Target, a phosphoinositide phospholipase C from Galeoidea (possibly a single domain of it): MVGNSQGKHQEALREDEDVKFMMVGSNLQKIKSRFWKKNRRMKLQEDGLSVWCESKSGKKPSIFSVMDIRDIQEGHRSEVMKKHGSSFSEKRCFTITFTGNRTDLDLVADSEEEGRKWVQGFKKLRKKAEAMSQREKIHQYPF

Starting binder, a 113-residue nanobody: QVQLQESGGGLVQPGGSLRLSCAASGTDADINYMGWYRQAPGKERELVASIVGRGYTYYAESVEGRFTISRDNVKNTLYLQMNSLKPEDTAMYYCRDREYESWGQGTQVTVSS

Predicted complex (target, then binder):
């Protein structure tokens, strides 16, 4: 008979090294086309739910919830990345897809290490978000 | 830009309740990514609760189970229901629009016998 995992001290996501990196934030390139590649600062906010992404002056800031992420695709998986991101190392590239009508976000990290941290951090947060959404009426986001 | 105005603070005895309100106005104002912060004397501002997206919530451990964040998207108003108040909840409370990084002016909550 196999019971639930019982950890005596379960480490909170706030203490995870990849998540801590995301909370400090970093610069990435946002890719839309051959001639549209822009540097943007991105960071996870203090609630572990909101991701803020810099916009150009005078434009509404881009913000999304980790609860709205559908998938994190590493490397040159999206059409935009295949066409316009192939000059960047696969390990620097990732794509965030969303539920609903929000457009995919194609990003190139400044380094392979930073790319890995973003991807792993998002995957950990998404895993928590999926568990939470099934019990949303009873539980809060445990950040 | 978004303008935020908090109200509902005051003096209350331990165990009491208060409901804070934050009215949002301005061009393109919405309340999809909002939070309540507080700052006690001599301390840094800390996130108390947030409500984001389709209604996902976060609470600081110190207030979980006692405070409830909510919003009314028709009135563009954010709320914080504070129950079972303790002296350590004494602080200036601020509403923040996380999307535009705007702050309100603050409303004082004092919990004292």
């Amino acid at each position: 008979m196999v019971g639930n995992s019982q950890g005596k001290h379960q480490e909170a996501l706030r203490e995870d090294e990849d998540v801590k990196f995301m909370m400090v934030g970093s610069n990435l390139q946002k890719i839309k086309s051959r001639f549209w590649k822009k540097n943007r600062r991105m960071k996870l906010q203090e609630d572990g739910l909101s991701v803020w992404c810099e916009s150009k002056s005078g434009k509404k800031p881009s913000i999304f919830s980790v609860m709205d992420i559908r998938d994190i695709q590493e490397g040159h998986r999206s059409e935009v990345m295949k066409k316009h991101g192939s000059s960047f190392s696969e390990k620097r590239c990732f794509t965030i897809t969303f539920t609903g009508n929000r457009t995919d976000l194609d990003l190139v990290a400044d380094s392979e290490e930073e790319g890995r941290k973003w991807v792993q951090g998002f995957k950990k947060l998404r895993k928590k978000a999926e568990a939470m959404s099934q019990r949303e009426k009873i539980h809060q986001y445990p950040f | 830009q978004v303008q935020l105005q908090e109200s509902g603070g005051g003096l209350v005895q331990p165990g009491g309740s208060l409901r804070l309100s934050c009215a949002a106005s301005g061009t393109d104002a919405d309340i999809n990514y909002m939070g309540w912060y507080r700052q006690a004397p001599g301390k840094e501002r800390e996130l108390v609760a947030s409500i984001v997206g389709r209604g996902y919530t976060y609470y600081a451990e110190s207030v979980e189970g006692r405070f409830t964040i909510s919003r009314d998207n028709v009135k563009n108003t954010l709320y914080l229901q504070m129950n079972s108040l303790k002296p350590e909840d004494t602080a200036m409370y601020y509403c923040r629009d996380r999307e535009y990084e705007s702050w309100g002016q603050g409303t004082q909550v004092t919990v004292s016998s």

The site included an acidic target loop carrying Glu46 and Asp47, a hydrophobic patch formed by Leu49, Ile63, Phe64 and Met67, and a basic loop around Lys60. The nanobody met it with its three binding loops (CDR1, CDR2 and CDR3) and part of its framework. Residues are numbered sequentially along each chain, without an antibody numbering scheme.

All structures and binding effects were computed, not measured. Each mutant was made from the best design up to that point, called the working design.

## Tyr56 to Pro

Compared with the working design, the Tyr56 to Pro mutant was predicted to bind far more weakly. The CDR2 tyrosine had rested against the target's Met67 and Glu136, and with proline the nanobody could not be placed reliably. Proline removes the aromatic ring and constrains the backbone, and either could have been responsible.

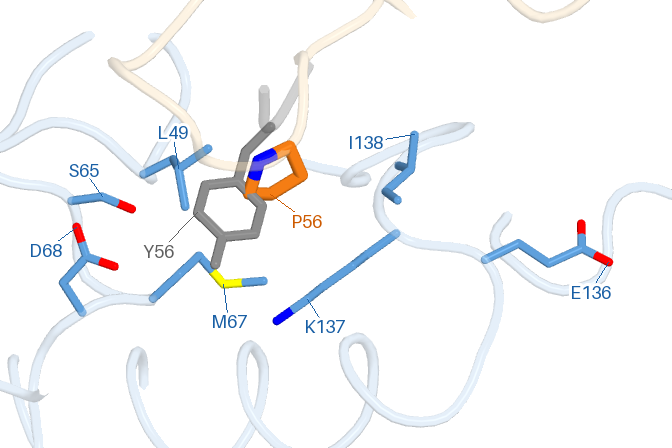
Tyr56 to Pro near target Met67 and Glu136, with the old side chain in gray, the new one in orange and target residues in blue. Only one of the repeated predictions is pictured each time, with dashes for its possible hydrogen bonds; the discussion ignores those that don't recur across predictions.

## Tyr59 to Ile

Predicted binding was impaired by changing Tyr59 to Ile. Both side chains at this CDR2 position leaned on the target's Gln140, but hydrogen bonds disappeared elsewhere, from binder Arg98 to target Gln45 and from binder Glu101 to target Trp52. The cost may have come from a subtle change in how the nanobody sat.

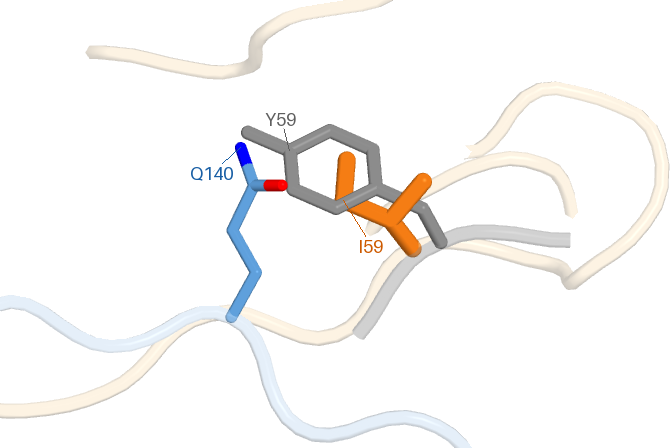
Tyr59 to Ile beside target Gln140.

## Tyr58 to Lys

Introducing Tyr58 to Lys decreased the modelled affinity. The CDR2 tyrosine had hydrogen-bonded to the target's Arg14 and lain against its Asp47 and Phe143. Lysine still touched Asp47 but brought a positive charge close to Arg14, probably trading attraction for repulsion. Some CDR3 contacts also rearranged.

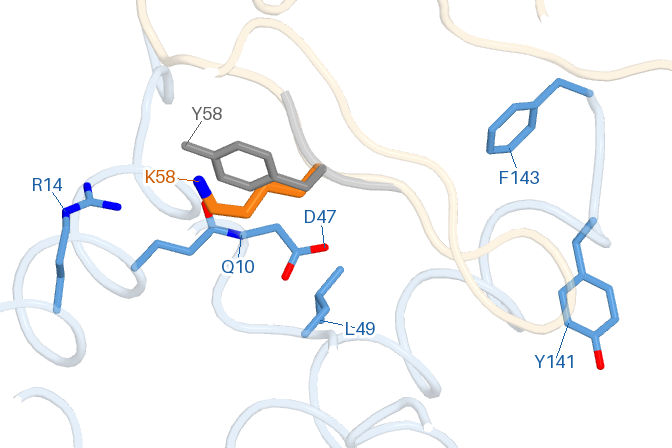
Tyr58 to Lys among target Arg14, Asp47 and Phe143.

## Glu101 to Ala

The Glu101 to Ala mutant and the working design were about equivalent in predicted binding. This CDR3 position lost its hydrogen bond to target Trp52 and made no lasting contact, while binder Tyr56 picked up target Ile138. The bond seemed dispensable, but with no clear gain, the glutamate stayed.

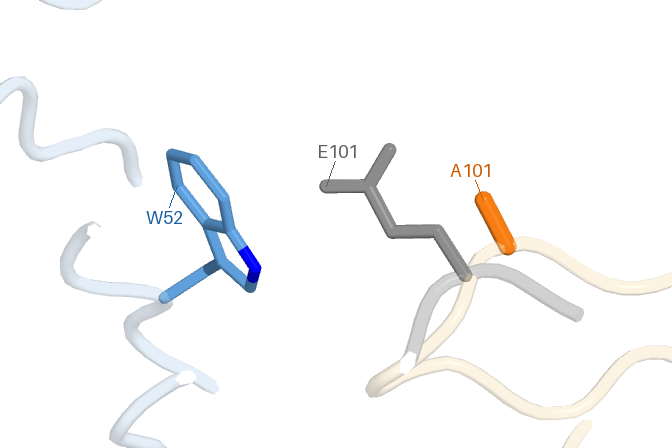
Glu101 to Ala beside target Trp52.

## Glu99 to Asp

Computed binding suffered with Glu99 to Asp. The CDR3 glutamate had packed against the target's Lys60 and Ile63, forming a salt bridge with the lysine. Aspartate only grazed that surface, and the salt bridge from binder Arg98 to target Asp47 went too, as did the bond from binder Glu101 to target Trp52. Aspartate has the same charge but is one carbon shorter, which suggests that reach mattered.

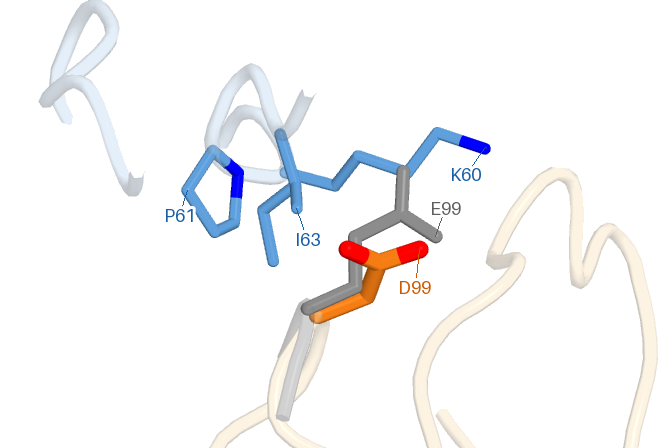
Glu99 to Asp with target Lys60, Pro61 and Ile63.

## Tyr56 to Lys

Changing Tyr56 to Lys sharply lowered the predicted affinity. In principle, lysine could have paired with target Glu136, which the tyrosine had touched along with Met67, but no dependable complex emerged. A flexible, charged chain was apparently a poor substitute for the ring.

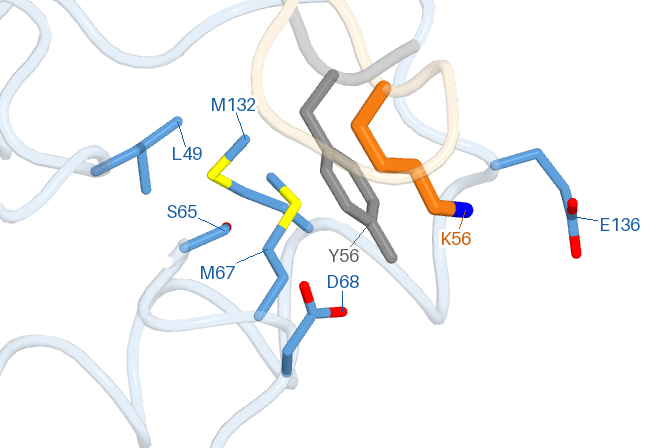
Tyr56 to Lys near target Met67, Asp68 and Glu136.

## Arg54 to Asn

Against the working design, Arg54 to Asn gave stronger predicted binding. In CDR2, a salt bridge to the target's Asp68 became a hydrogen bond to the same residue. Exposed salt bridges often contribute little once the costs of shedding water and ordering a long side chain are paid, which may explain the result. Asn54 was carried forward.

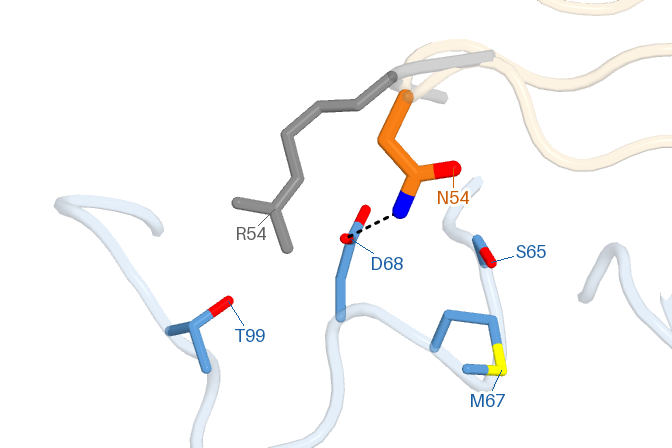
Arg54 to Asn near target Ser65, Met67 and Asp68.

## Tyr58 to Ile

Modelled binding was weakened by Tyr58 to Ile. Isoleucine settled against the target's Leu49, giving up the hydrogen bond to Arg14 and the packing with Asp47 and Phe143. Binder Val52, Asn54 and Glu99 also lost contacts, although Arg98 gained a hydrogen bond to target Ser50. Together with the lysine mutant, this suggested a preference for tyrosine's combination of ring and hydroxyl.

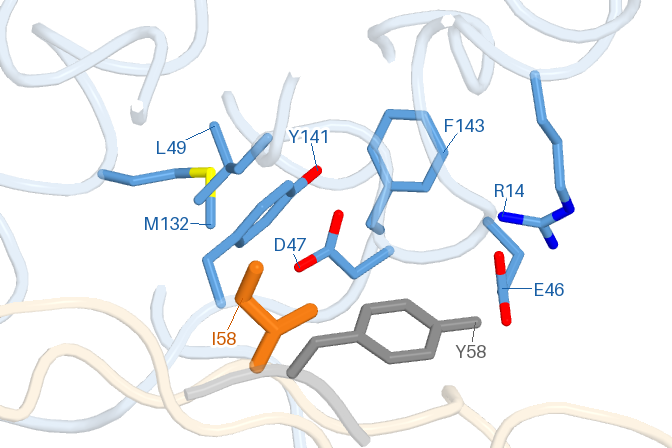
Tyr58 to Ile among target Arg14, Asp47, Leu49 and Phe143.

## Tyr56 to Trp

Introducing Tyr56 to Trp reduced the expected affinity. The larger ring kept the contact with target Met67 and also reached Ser133, His139, Gln140 and Tyr141 near the end of the target chain. These contacts did not explain the decline, a reminder that touching more surface need not help.

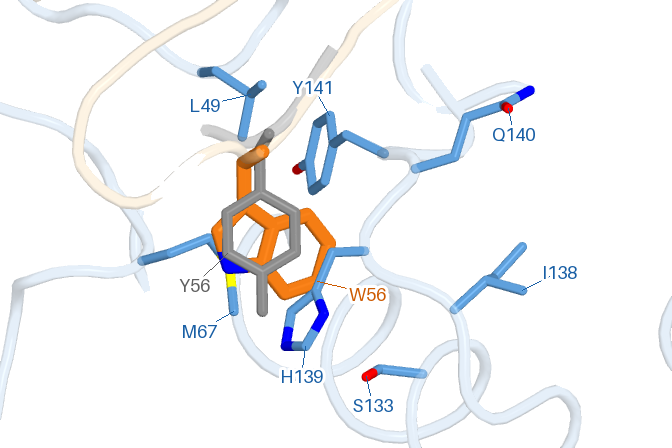
Tyr56 to Trp with target Met67, Ser133, His139, Gln140 and Tyr141.

## Tyr56 to Leu

Relative to the working design, Tyr56 to Leu was computed to bind much more weakly. Leucine would ordinarily suit a methionine neighbour such as target Met67, the tyrosine's partner, yet the mutant found no convincing binding arrangement. Hydrophobicity alone seemed insufficient here.

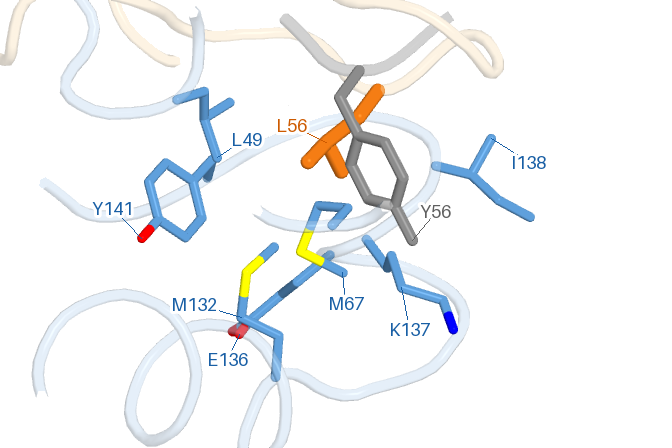
Tyr56 to Leu near target Leu49 and Met67.

## Val52 to Trp

Predicted binding was severely impaired by changing the binder's Val52 to Trp. This small CDR2 side chain had nestled against the target's Leu49 and Ser65. With tryptophan, the nanobody's position became uncertain, plausibly because there was no room for so large a ring.

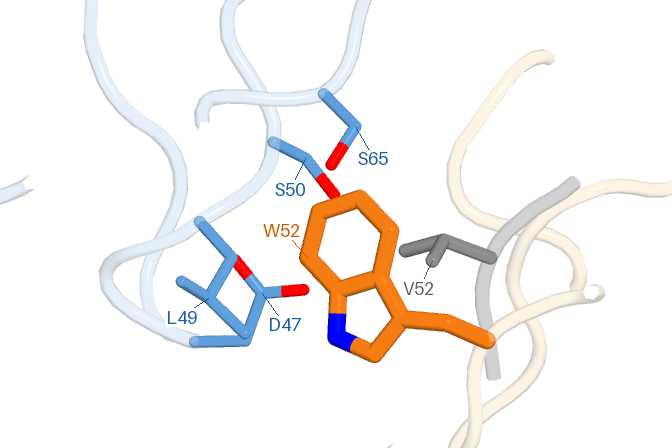
Binder Val52 to Trp near target Asp47, Leu49 and Ser65.

## Arg98 to Leu

Changing Arg98 to Leu increased the predicted affinity. The CDR3 arginine had formed a salt bridge with target Asp47, and had both packed against and hydrogen-bonded to target Gln45. Leucine retained only the backbone hydrogen bond to Gln45, and binder Asn54 lost its bond to target Asp68.

The contacts alone did not account for the gain, though partly burying arginine's charge may have cost more than its interactions repaid. Leu98 joined Asn54 in the working design.

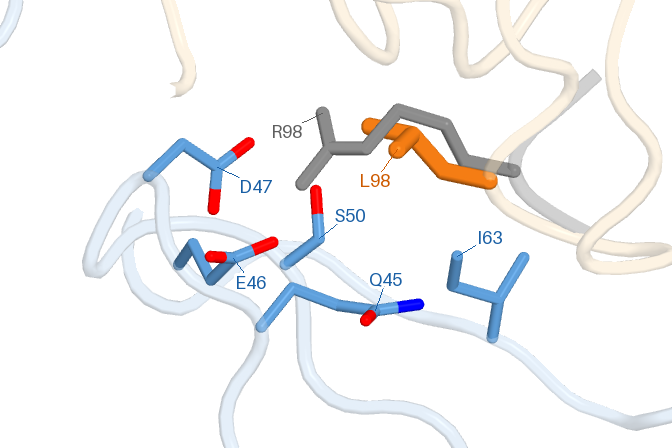
Arg98 to Leu beside target Gln45, Glu46 and Asp47.

## Tyr100 to Trp

The Tyr100 to Trp mutant was predicted to bind more strongly than the working design. The CDR3 tyrosine had covered the target's Lys60 and Pro61, and tryptophan extended that coverage to Lys59 as the nanobody shifted on the target. A broad ring suits proline and the hydrocarbon stems of lysines, although the shift may also have contributed. Trp100 was kept.

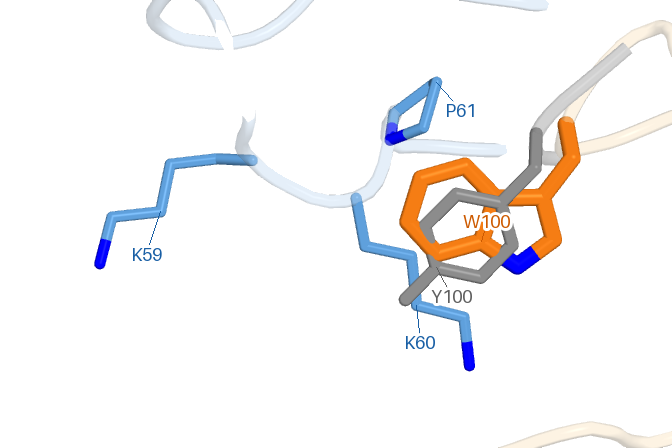
Tyr100 to Trp against target Lys59, Lys60 and Pro61.

## Tyr56 to Asn

Computed binding declined with Tyr56 to Asn. Both residues touched target Met67, so the contacts offered no clear cause. Asparagine and tryptophan, each with a flat group able to hydrogen-bond, did less harm than proline, lysine or leucine. That hinted at a need for tyrosine's shape and polarity, though the mutants came from different working designs.

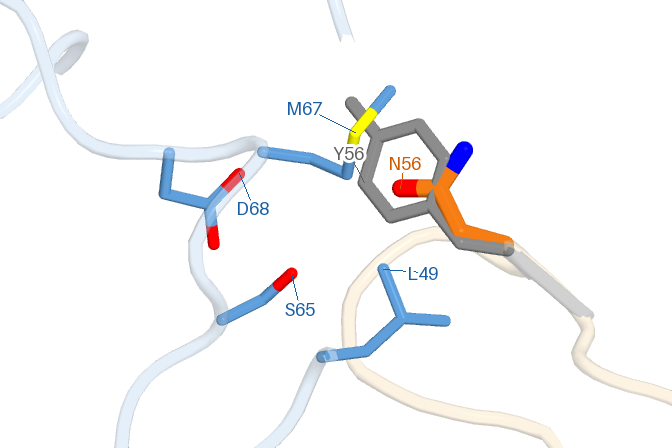
Tyr56 to Asn near target Leu49, Ser65 and Met67.

## Tyr33 to Leu

Introducing Tyr33 to Leu greatly decreased the modelled affinity. The CDR1 tyrosine had lain along the target strand of Ile63, Phe64 and Ser65, hydrogen-bonding to the backbone of Ser65. The mutant had no well-defined placement, probably because leucine offers neither the flat face nor the hydroxyl.

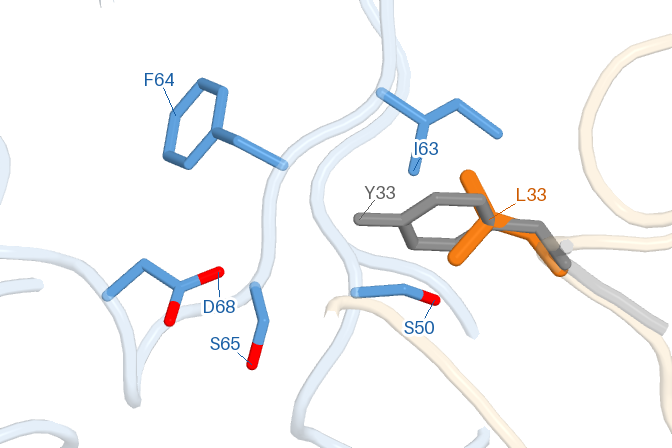
Tyr33 to Leu alongside target Ile63, Phe64 and Ser65.

## Ser50 to Asp

Next to the working design, the Ser50 to Asp mutant was far weaker in predicted binding. The binder's serine, in CDR2, had sat against target Asp47 and hydrogen-bonded to it. No trustworthy complex was obtained with aspartate, which would likely have pressed one negative charge against another.

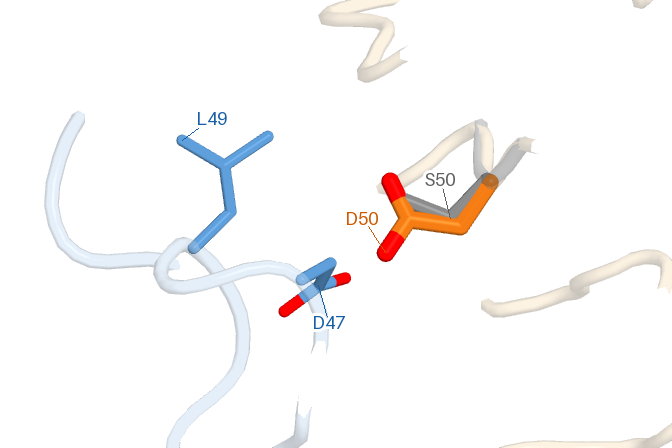
Binder Ser50 to Asp, overlaid on the working design's pose, with target Asp47 and Leu49.

## Asn54 to Tyr

Predicted binding was essentially preserved with Asn54 to Tyr. By now the asparagine only brushed target Asp68, and tyrosine did the same. The earlier gain here may therefore have owed more to removing arginine than to adding asparagine. The working design kept Asn54.

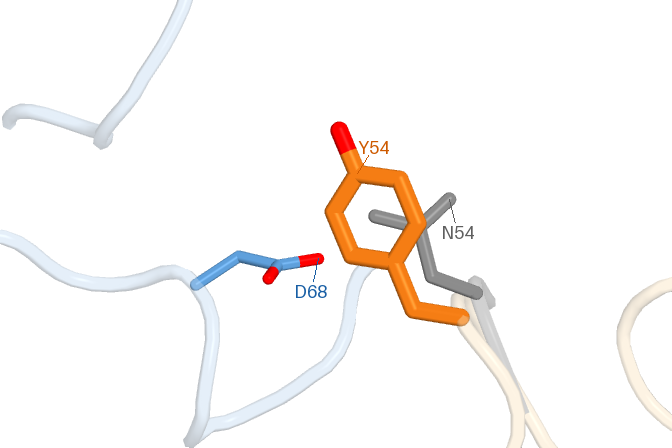
Asn54 to Tyr beside target Asp68.

## The final design

The best design combined Arg54 to Asn, Arg98 to Leu and Tyr100 to Trp. It was predicted to bind far better than the starting nanobody, and its interface was modelled with confidence.

Final sequence: QVQLQESGGGLVQPGGSLRLSCAASGTDADINYMGWYRQAPGKERELVASIVGNGYTYYAESVEGRFTISRDNVKNTLYLQMNSLKPEDTAMYYCRDLEWESWGQGTQVTVSS

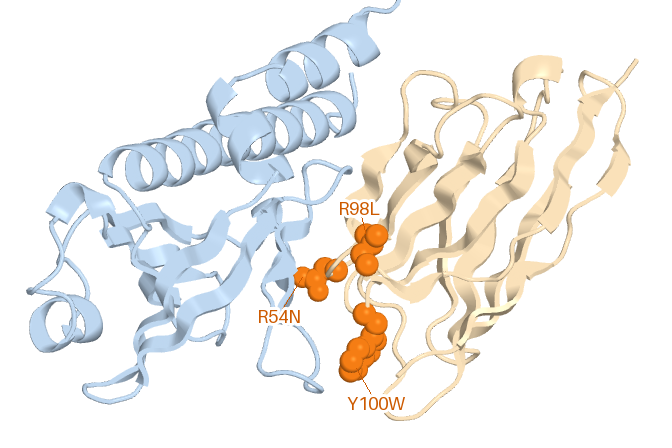
The whole final complex, with the target in pale blue, the binder in pale orange and the side chains that differ from the start as orange spheres.

## What this target wants

The predictions favored an interface carried by binder tyrosines: Tyr33 along the target strand from Ile63 to Ser65, Tyr56 on target Met67, and Tyr58 against target Arg14 and Asp47. Tyrosine also did better than isoleucine at binder position 59. Nearby, they favored small residues, with a neutral hydrogen-bonding serine at binder position 50 and a compact valine at 52.

In CDR3, they favored leucine over arginine at 98, glutamate's reach toward target Lys60 at 99, and a broad tryptophan ring over the same basic loop at 100. Binder positions 54 and 101 looked more forgiving, with uncharged asparagine or tyrosine serving at 54 and alanine tolerated at 101.

The changes to avoid, by these predictions, were replacing those tyrosines, adding bulk at binder position 52, shortening the acid at 99, and putting a negative charge at 50 beside the target's Asp47.